# Designing a minibinder against a putative pre-16S rRNA nuclease

The target is a putative pre-16S rRNA nuclease from Candidatus Uhrbacteria, or possibly one domain of it. Its site spans several strands, the loops beside them and the neighbouring helices, and mixes nonpolar with charged side chains.

Target sequence: MTRVLGIDFGTKRLGLAFGDPLTGVAVPIDTVELHGNDPVKVVWGMIERDGYDHVVVGAPSDPTSKLHQAVVAFAKQLRNVSGITVTLVDEHLTTNIADQLAREHGGASHDDSLAAMLIVEEFLHEIASRFTKASRDKSQRSQ

The binder has 64 residues and faces the site with four strands, a helix and connecting loops.

Starting binder sequence: ERRVIVRVRAFREGLLITVTLYEEDGDYILRIETSDGEVLTQRVKLGGMSREFIIRFFRRALAQ

Modelled complex:
């Protein structure tokens, strides 16, 4: 089975989640404080320990932002050391969903592991949509 | 001991899939089993989420 690791990337802390493409299930797994450690080494250690096949990382929509550039650099370095696929997911979509879920269950939406879970959920939904709907649906929504 | 919180079954891609979330020794574990004999387990951080929210969330994910 394929194991997807989702990351809500920050310079001080990583939110982490797991995803399974077969079921579409995404779950939060941890929040990790970096304490100045290299996030590439931290995540690669997790990949070696737990056997992830694919990493997805949330990225800010603005490609000129410092955080977006840090995510791109992180993804490039992680690909180089691990050899696995690393995919970026637009964070603005996941933020909206997180706010909706928080309102539905009355909690705050800023848990980093929950944010990572939503990044994974969006990725899993997108890949299922591209393969399944493209083969069955001959028209695309124009909206 | 292991305590089952939620178990959901789904049929996808010709496989019967059983997804179980359980508590064991203070940890939450996600278990995914397929009818061809494959098994996956994953430790889960639930944080402050209620059991009701967790059950609704898993059912939503599997309904897609």

All structures and outcomes here are computed predictions, and none has been tested experimentally. Each mutant is made from the template, meaning the best binder so far, and compared with it.

## The binder's sheet and the end of its helix

The first mutant carries V19E in strand 2, where the valine only grazes target T23. Predicted affinity decreases, and the change is dropped. No reliable bound arrangement emerges, so there are no new contacts to read. A charge in place of a nonpolar strand residue may disturb the binder's own packing.

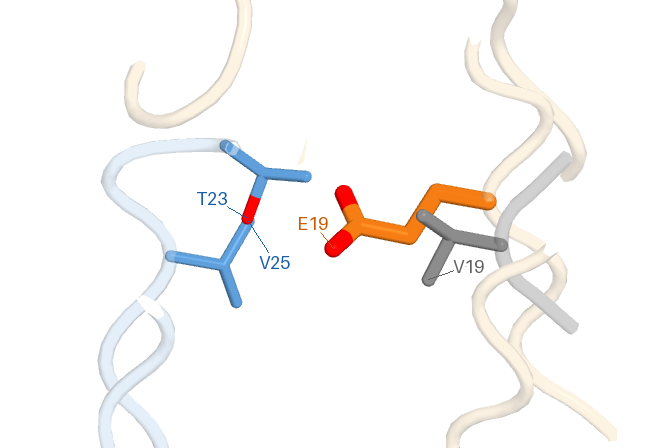
V19E near target T23 and V25, with the old side chain in gray, the new one in orange and target residues in blue. Only one of the repeated predictions is pictured each time, with dashes for its possible hydrogen bonds; the text goes by what most predictions agree on, which may be fewer bonds.

E38S and L62F come together. In strand 4, E38 hydrogen-bonds to the backbone of target M1, while L62 in the helix rests on target T23 and V25. The modelled interaction is about as strong as before, and the template stays. The binder shifts, with S38 brushing target L22 and F62 lying on V25. Contacts gained elsewhere may offset those lost.

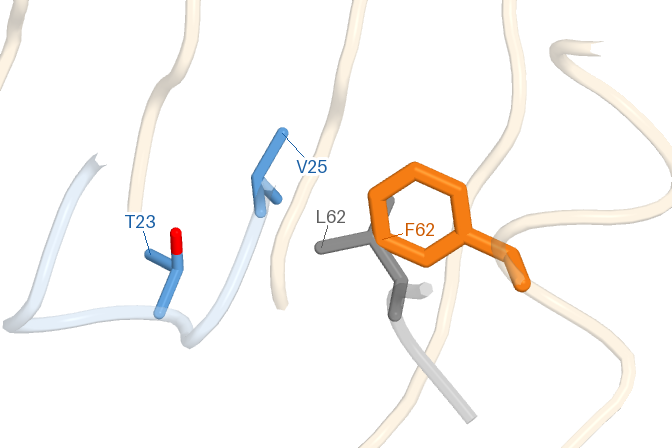
L62F beside target T23 and V25.

I32G removes a strand 3 side chain that sits against target M1, D20 and T23. This mutant is a far poorer predicted binder and is discarded. It cannot be placed on the target with confidence. Glycine probably leaves a gap in the interface and also loosens the strand.

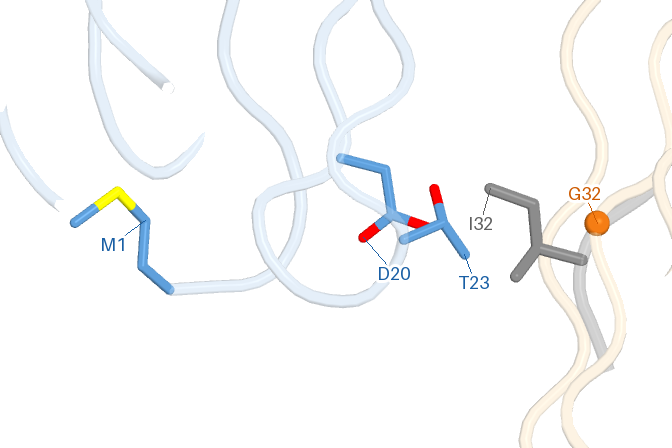
I32G with target M1, D20 and T23.

## The binder's helix, strand 1 and the loop after strand 4

F57M replaces a helix residue that contacts target A26, M117 and E121. The modelled interaction gets stronger, and this mutant becomes the template. Of those partners, M57 keeps only M117, and binder K45 and L62 each give up a contact. The contacts alone do not explain the gain, though a flexible methionine may fit here more easily than a rigid ring.

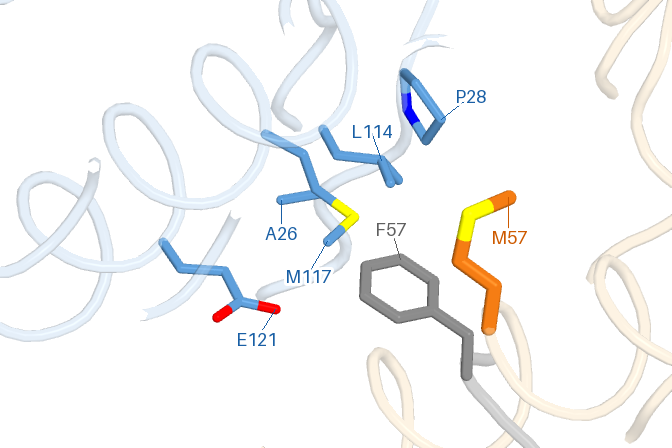
F57M among target A26, P28, L114, M117 and E121.

In strand 1, R12K exchanges an arginine that hydrogen-bonds to the backbone of target T23. The change is predicted to improve binding and is carried forward. K12 bonds to the backbone of both target L22 and T23, which suggests that its compact charged tip suits the carbonyls of this loop.

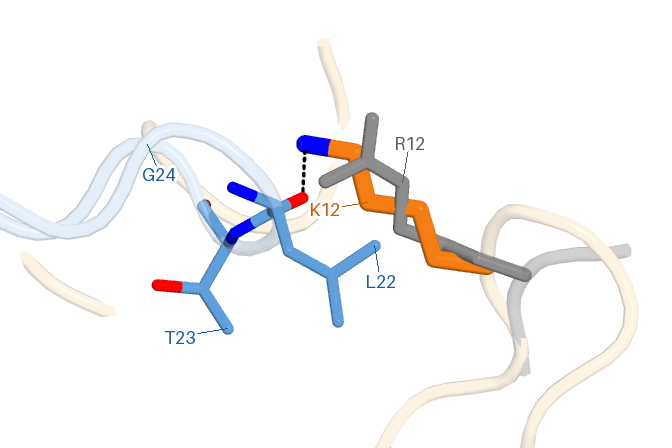
R12K near target L22, T23 and G24, with the old binder overlaid on the new pose.

L62Y alters the end of the helix, where the leucine now leans on target T23. Predicted affinity decreases sharply, so L62 stays. Y62 lies on target V25 instead, while binder F58 loses V25 and binder A61 loses target G24. Phenylalanine is tolerated here in an earlier mutant, so the hydroxyl may be at fault, although that mutant also has E38S and a different template.

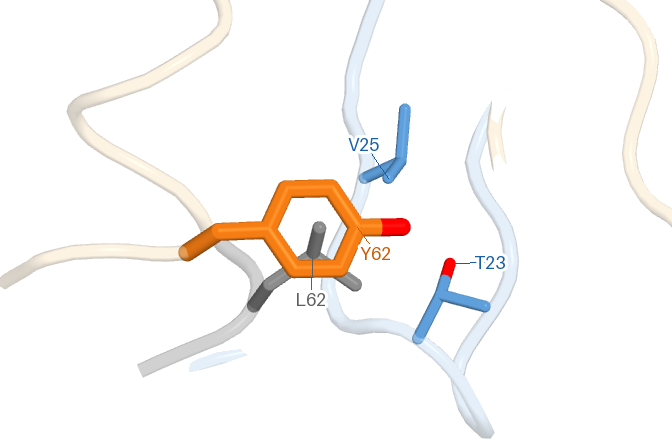
L62Y beside target T23 and V25, with the old binder overlaid on the new pose.

The next mutant combines F58V and R60A in the helix. F58 covers target V25, and R60 forms a salt bridge with target E121. The modelled interaction gets much weaker, and neither change is kept. V58 hardly reaches V25, and A60 has no lasting partner. Lost nonpolar packing, the lost charge pair or both could be responsible.

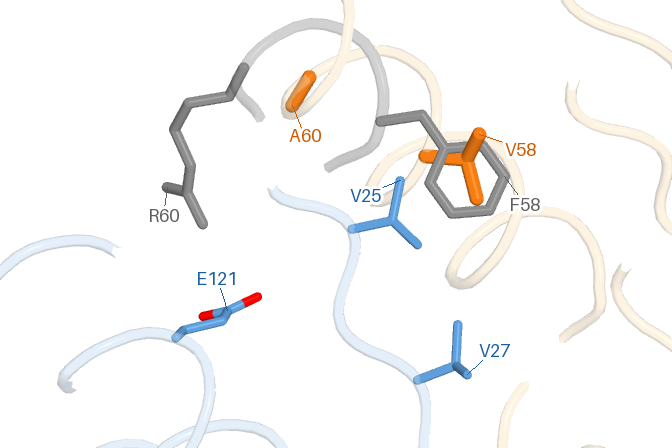
F58V and R60A with target V25, V27 and E121.

L46A shortens a loop residue that has no stable contact with the target. It is predicted to impair binding severely and is set aside. A46 makes no steady contact either, but binder M49 loses target L114 and binder L30 loses target V25. The effect seems indirect: in this template, the leucine may brace the loop.

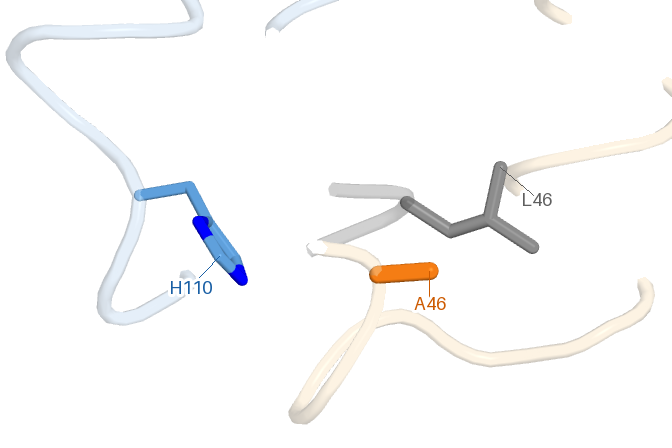
L46A near target H110.

## Strands 3 and 4 and the start of the binder's helix

A10G, L40Q and F53Q arrive in one mutant. A10 in strand 1 has no steady target partner, L40 in strand 4 meets target M1 and F18, and F53 in the helix meets target L101. Predicted affinity increases, and all three enter the template. G10 stays out of contact, Q40 hydrogen-bonds to target R3 and D20, and Q53 to target H105. Binder Q42 also gains a bond to target Y52. Amides plausibly suit these polar partners, but no single change can be credited.

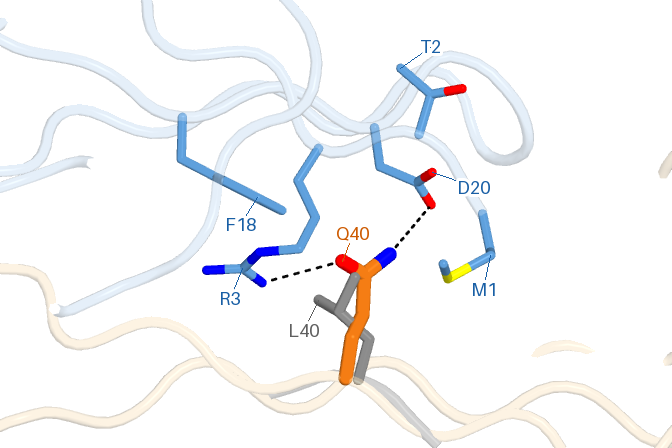
L40Q among target M1, T2, R3, F18 and D20.

Q53E puts a charge on the residue that lies against target H105 and hydrogen-bonds to it. Predicted affinity is essentially unchanged, and Q53 remains. E53 only skims the histidine, so the hydrogen bond may contribute little, or a new contact between binder M49 and target M117 may compensate.

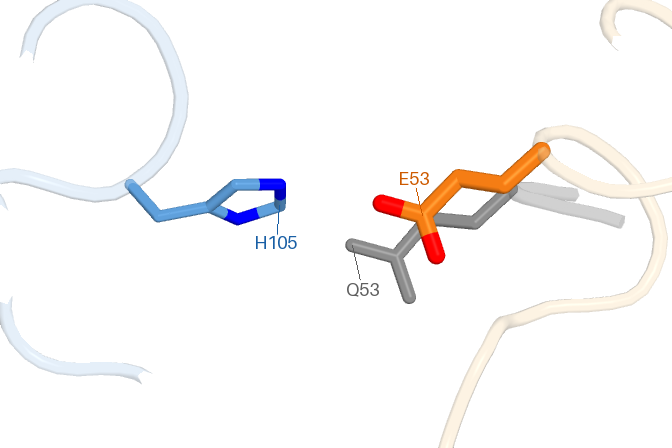
Q53E beside target H105.

Another mutant joins L30A, E38F and K45I. L30 sits on target F18 and V27, and E38 lightly touches target M1. K45 pairs its backbone with target I29 and forms a salt bridge with D30. The result is neither a better nor a poorer predicted binder, and is not adopted. In a shifted pose, A30 scarcely meets V27, F38 spreads over target D20, L22 and T23, and I45 keeps the backbone bond without the salt bridge. The added aromatic packing may balance the losses.

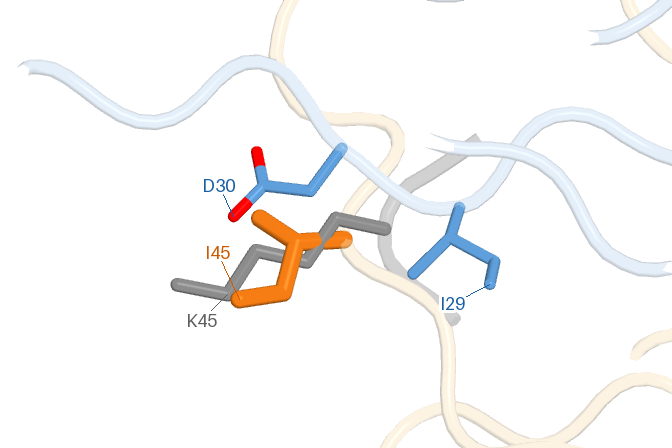
K45I with target I29 and D30.

L30V is paired with D36R. The leucine contacts target F18 and V27, while D36, in a loop, has no regular partner. This is a better predicted binder and becomes the template. V30 keeps V27, and R36 just brushes target L22. The binder shifts so that its I32 leaves target D20 and gains F18 and T23. That more nonpolar setting may explain the gain, though either change could cause it.

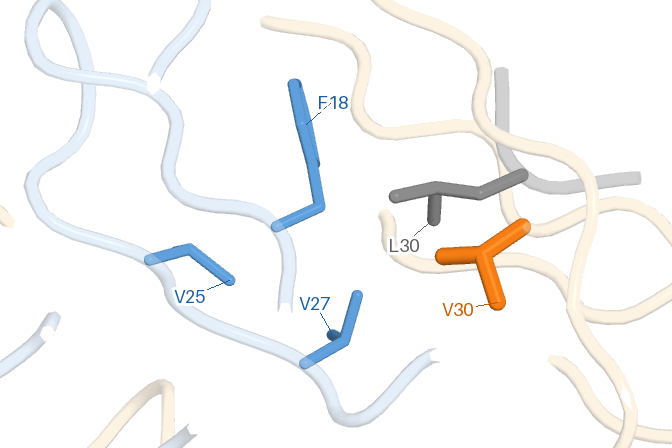
L30V near target F18, V25 and V27.

I32K replaces the isoleucine now nestled among target F18, T23 and V25. The modelled interaction gets far weaker, and I32 is retained. As with glycine, no dependable complex is predicted. Burying a charge here is probably costly, and both results point to a need for nonpolar bulk.

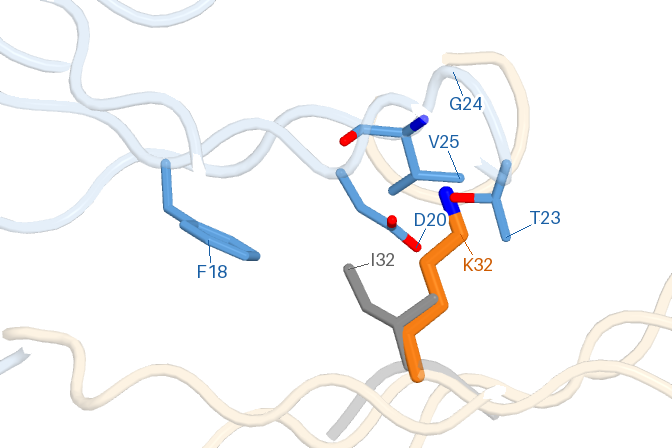
I32K overlaid on the earlier design's pose, with target F18, D20, T23, G24 and V25.

## Around target Y52, H105 and the rim of the site

Q42Y, M49H and Q53K are made together. Q42 hydrogen-bonds to target R3, D50 and Y52, M49 touches target H105 and H110, and Q53 rests on H105. Predicted affinity holds about level, leaving the template as it is. Y42 lies against target R3, F18 and Y52 and bonds to D20. H49 loses steady contact, while K53 bonds to the backbone of H105. One set of interactions seems to substitute for another.

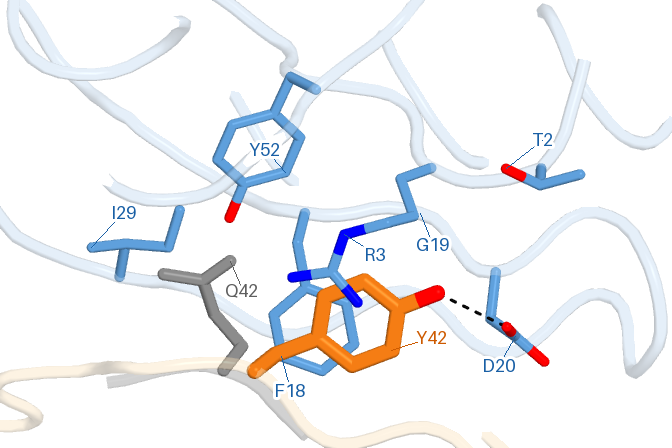
Q42Y among target residues including R3, F18, D20, I29 and Y52.

R56T changes a helix residue in glancing contact with target E104 and H105. It is predicted to make little difference to binding and is not kept. T56 settles against H105, a contact that apparently adds little.

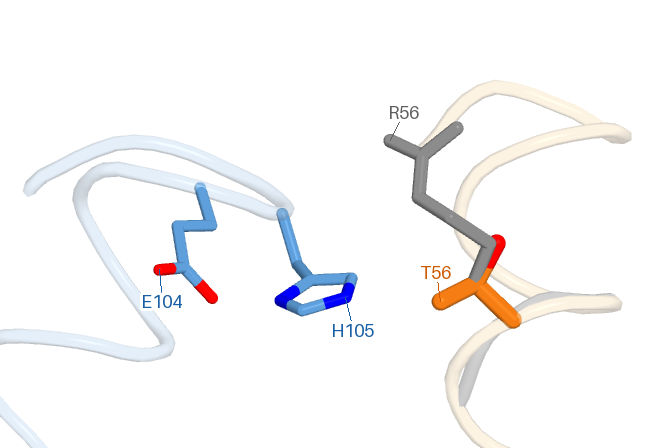
R56T beside target E104 and H105.

L46A is made again, in a template where the leucine rests on target P28. This time the modelled interaction keeps about the same strength, and L46 stays. A46 has no steady contact, while binder R56 gains target H105. The contacts do not explain the contrast with the earlier large loss. Perhaps the intervening changes make the interface less dependent on this leucine.

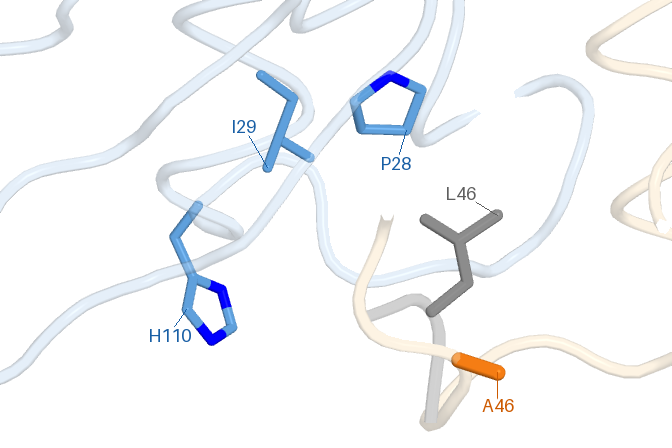
L46A near target P28, I29 and H110.

K12I, E13Q and L46F share a mutant. K12 now lies along target T23, G24 and V25, E13 grazes T23, and L46 meets target P28. Predicted affinity barely moves, and the changes are left out. I12 makes only light contact, Q13 has no steady partner, and F46 still covers P28. The lysine's earlier backbone bonds are already absent in this template, which may be why it can be replaced.

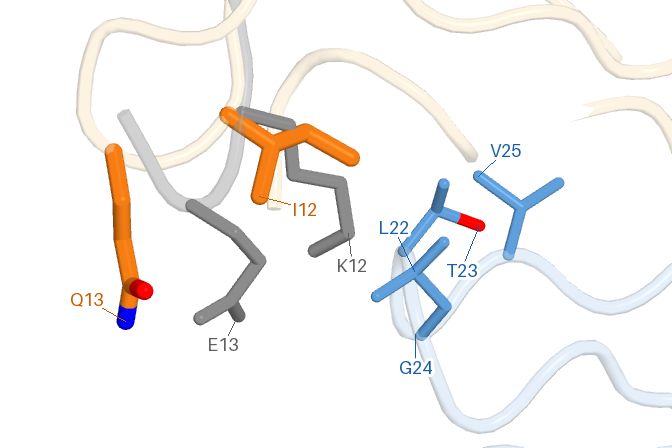
K12I and E13Q with target L22, T23, G24 and V25.

## The whole interface

The best design carries A10G, R12K, L30V, D36R, L40Q, F53Q and F57M. It is a far better predicted binder than the starting design, and its interface is modelled with confidence.

Final binder sequence: ERRVIVRVRGFKEGLLITVTLYEEDGDYIVRIETSRGEVQTQRVKLGGMSREQIIRMFRRALAQ

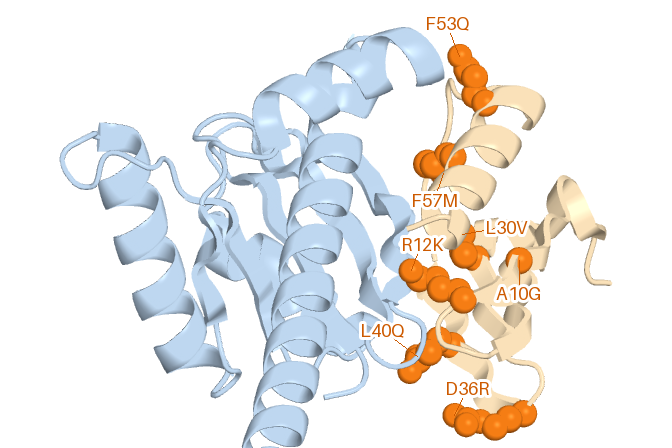
The final complex, with the target in pale blue, the binder in pale orange and side chains that differ from the start as orange spheres.

The predictions favor a nonpolar centre over target F18, T23, V25 and V27, supplied by isoleucine at binder position 32, a modest side chain such as valine at 30, and phenylalanine at 58. Beside it, they favor hydrogen-bonding side chains at binder 40 and 42, facing target R3, D20, D50 and Y52. Binder position 45 holds target I29 through its backbone, with either lysine or isoleucine. On the binder's helix, methionine is preferred to phenylalanine at 57, against target M117, and R60 pairs with target E121. Binder positions 53 and 56, near target H105, are more permissive.

The changes predicted to be worth avoiding are glycine or lysine at 32, glutamate at 19, tyrosine at 62, and shrinking 58 and 60 together. The value of binder K12 and L46 appears to depend on the rest of the design, so both deserve another look whenever the pose shifts.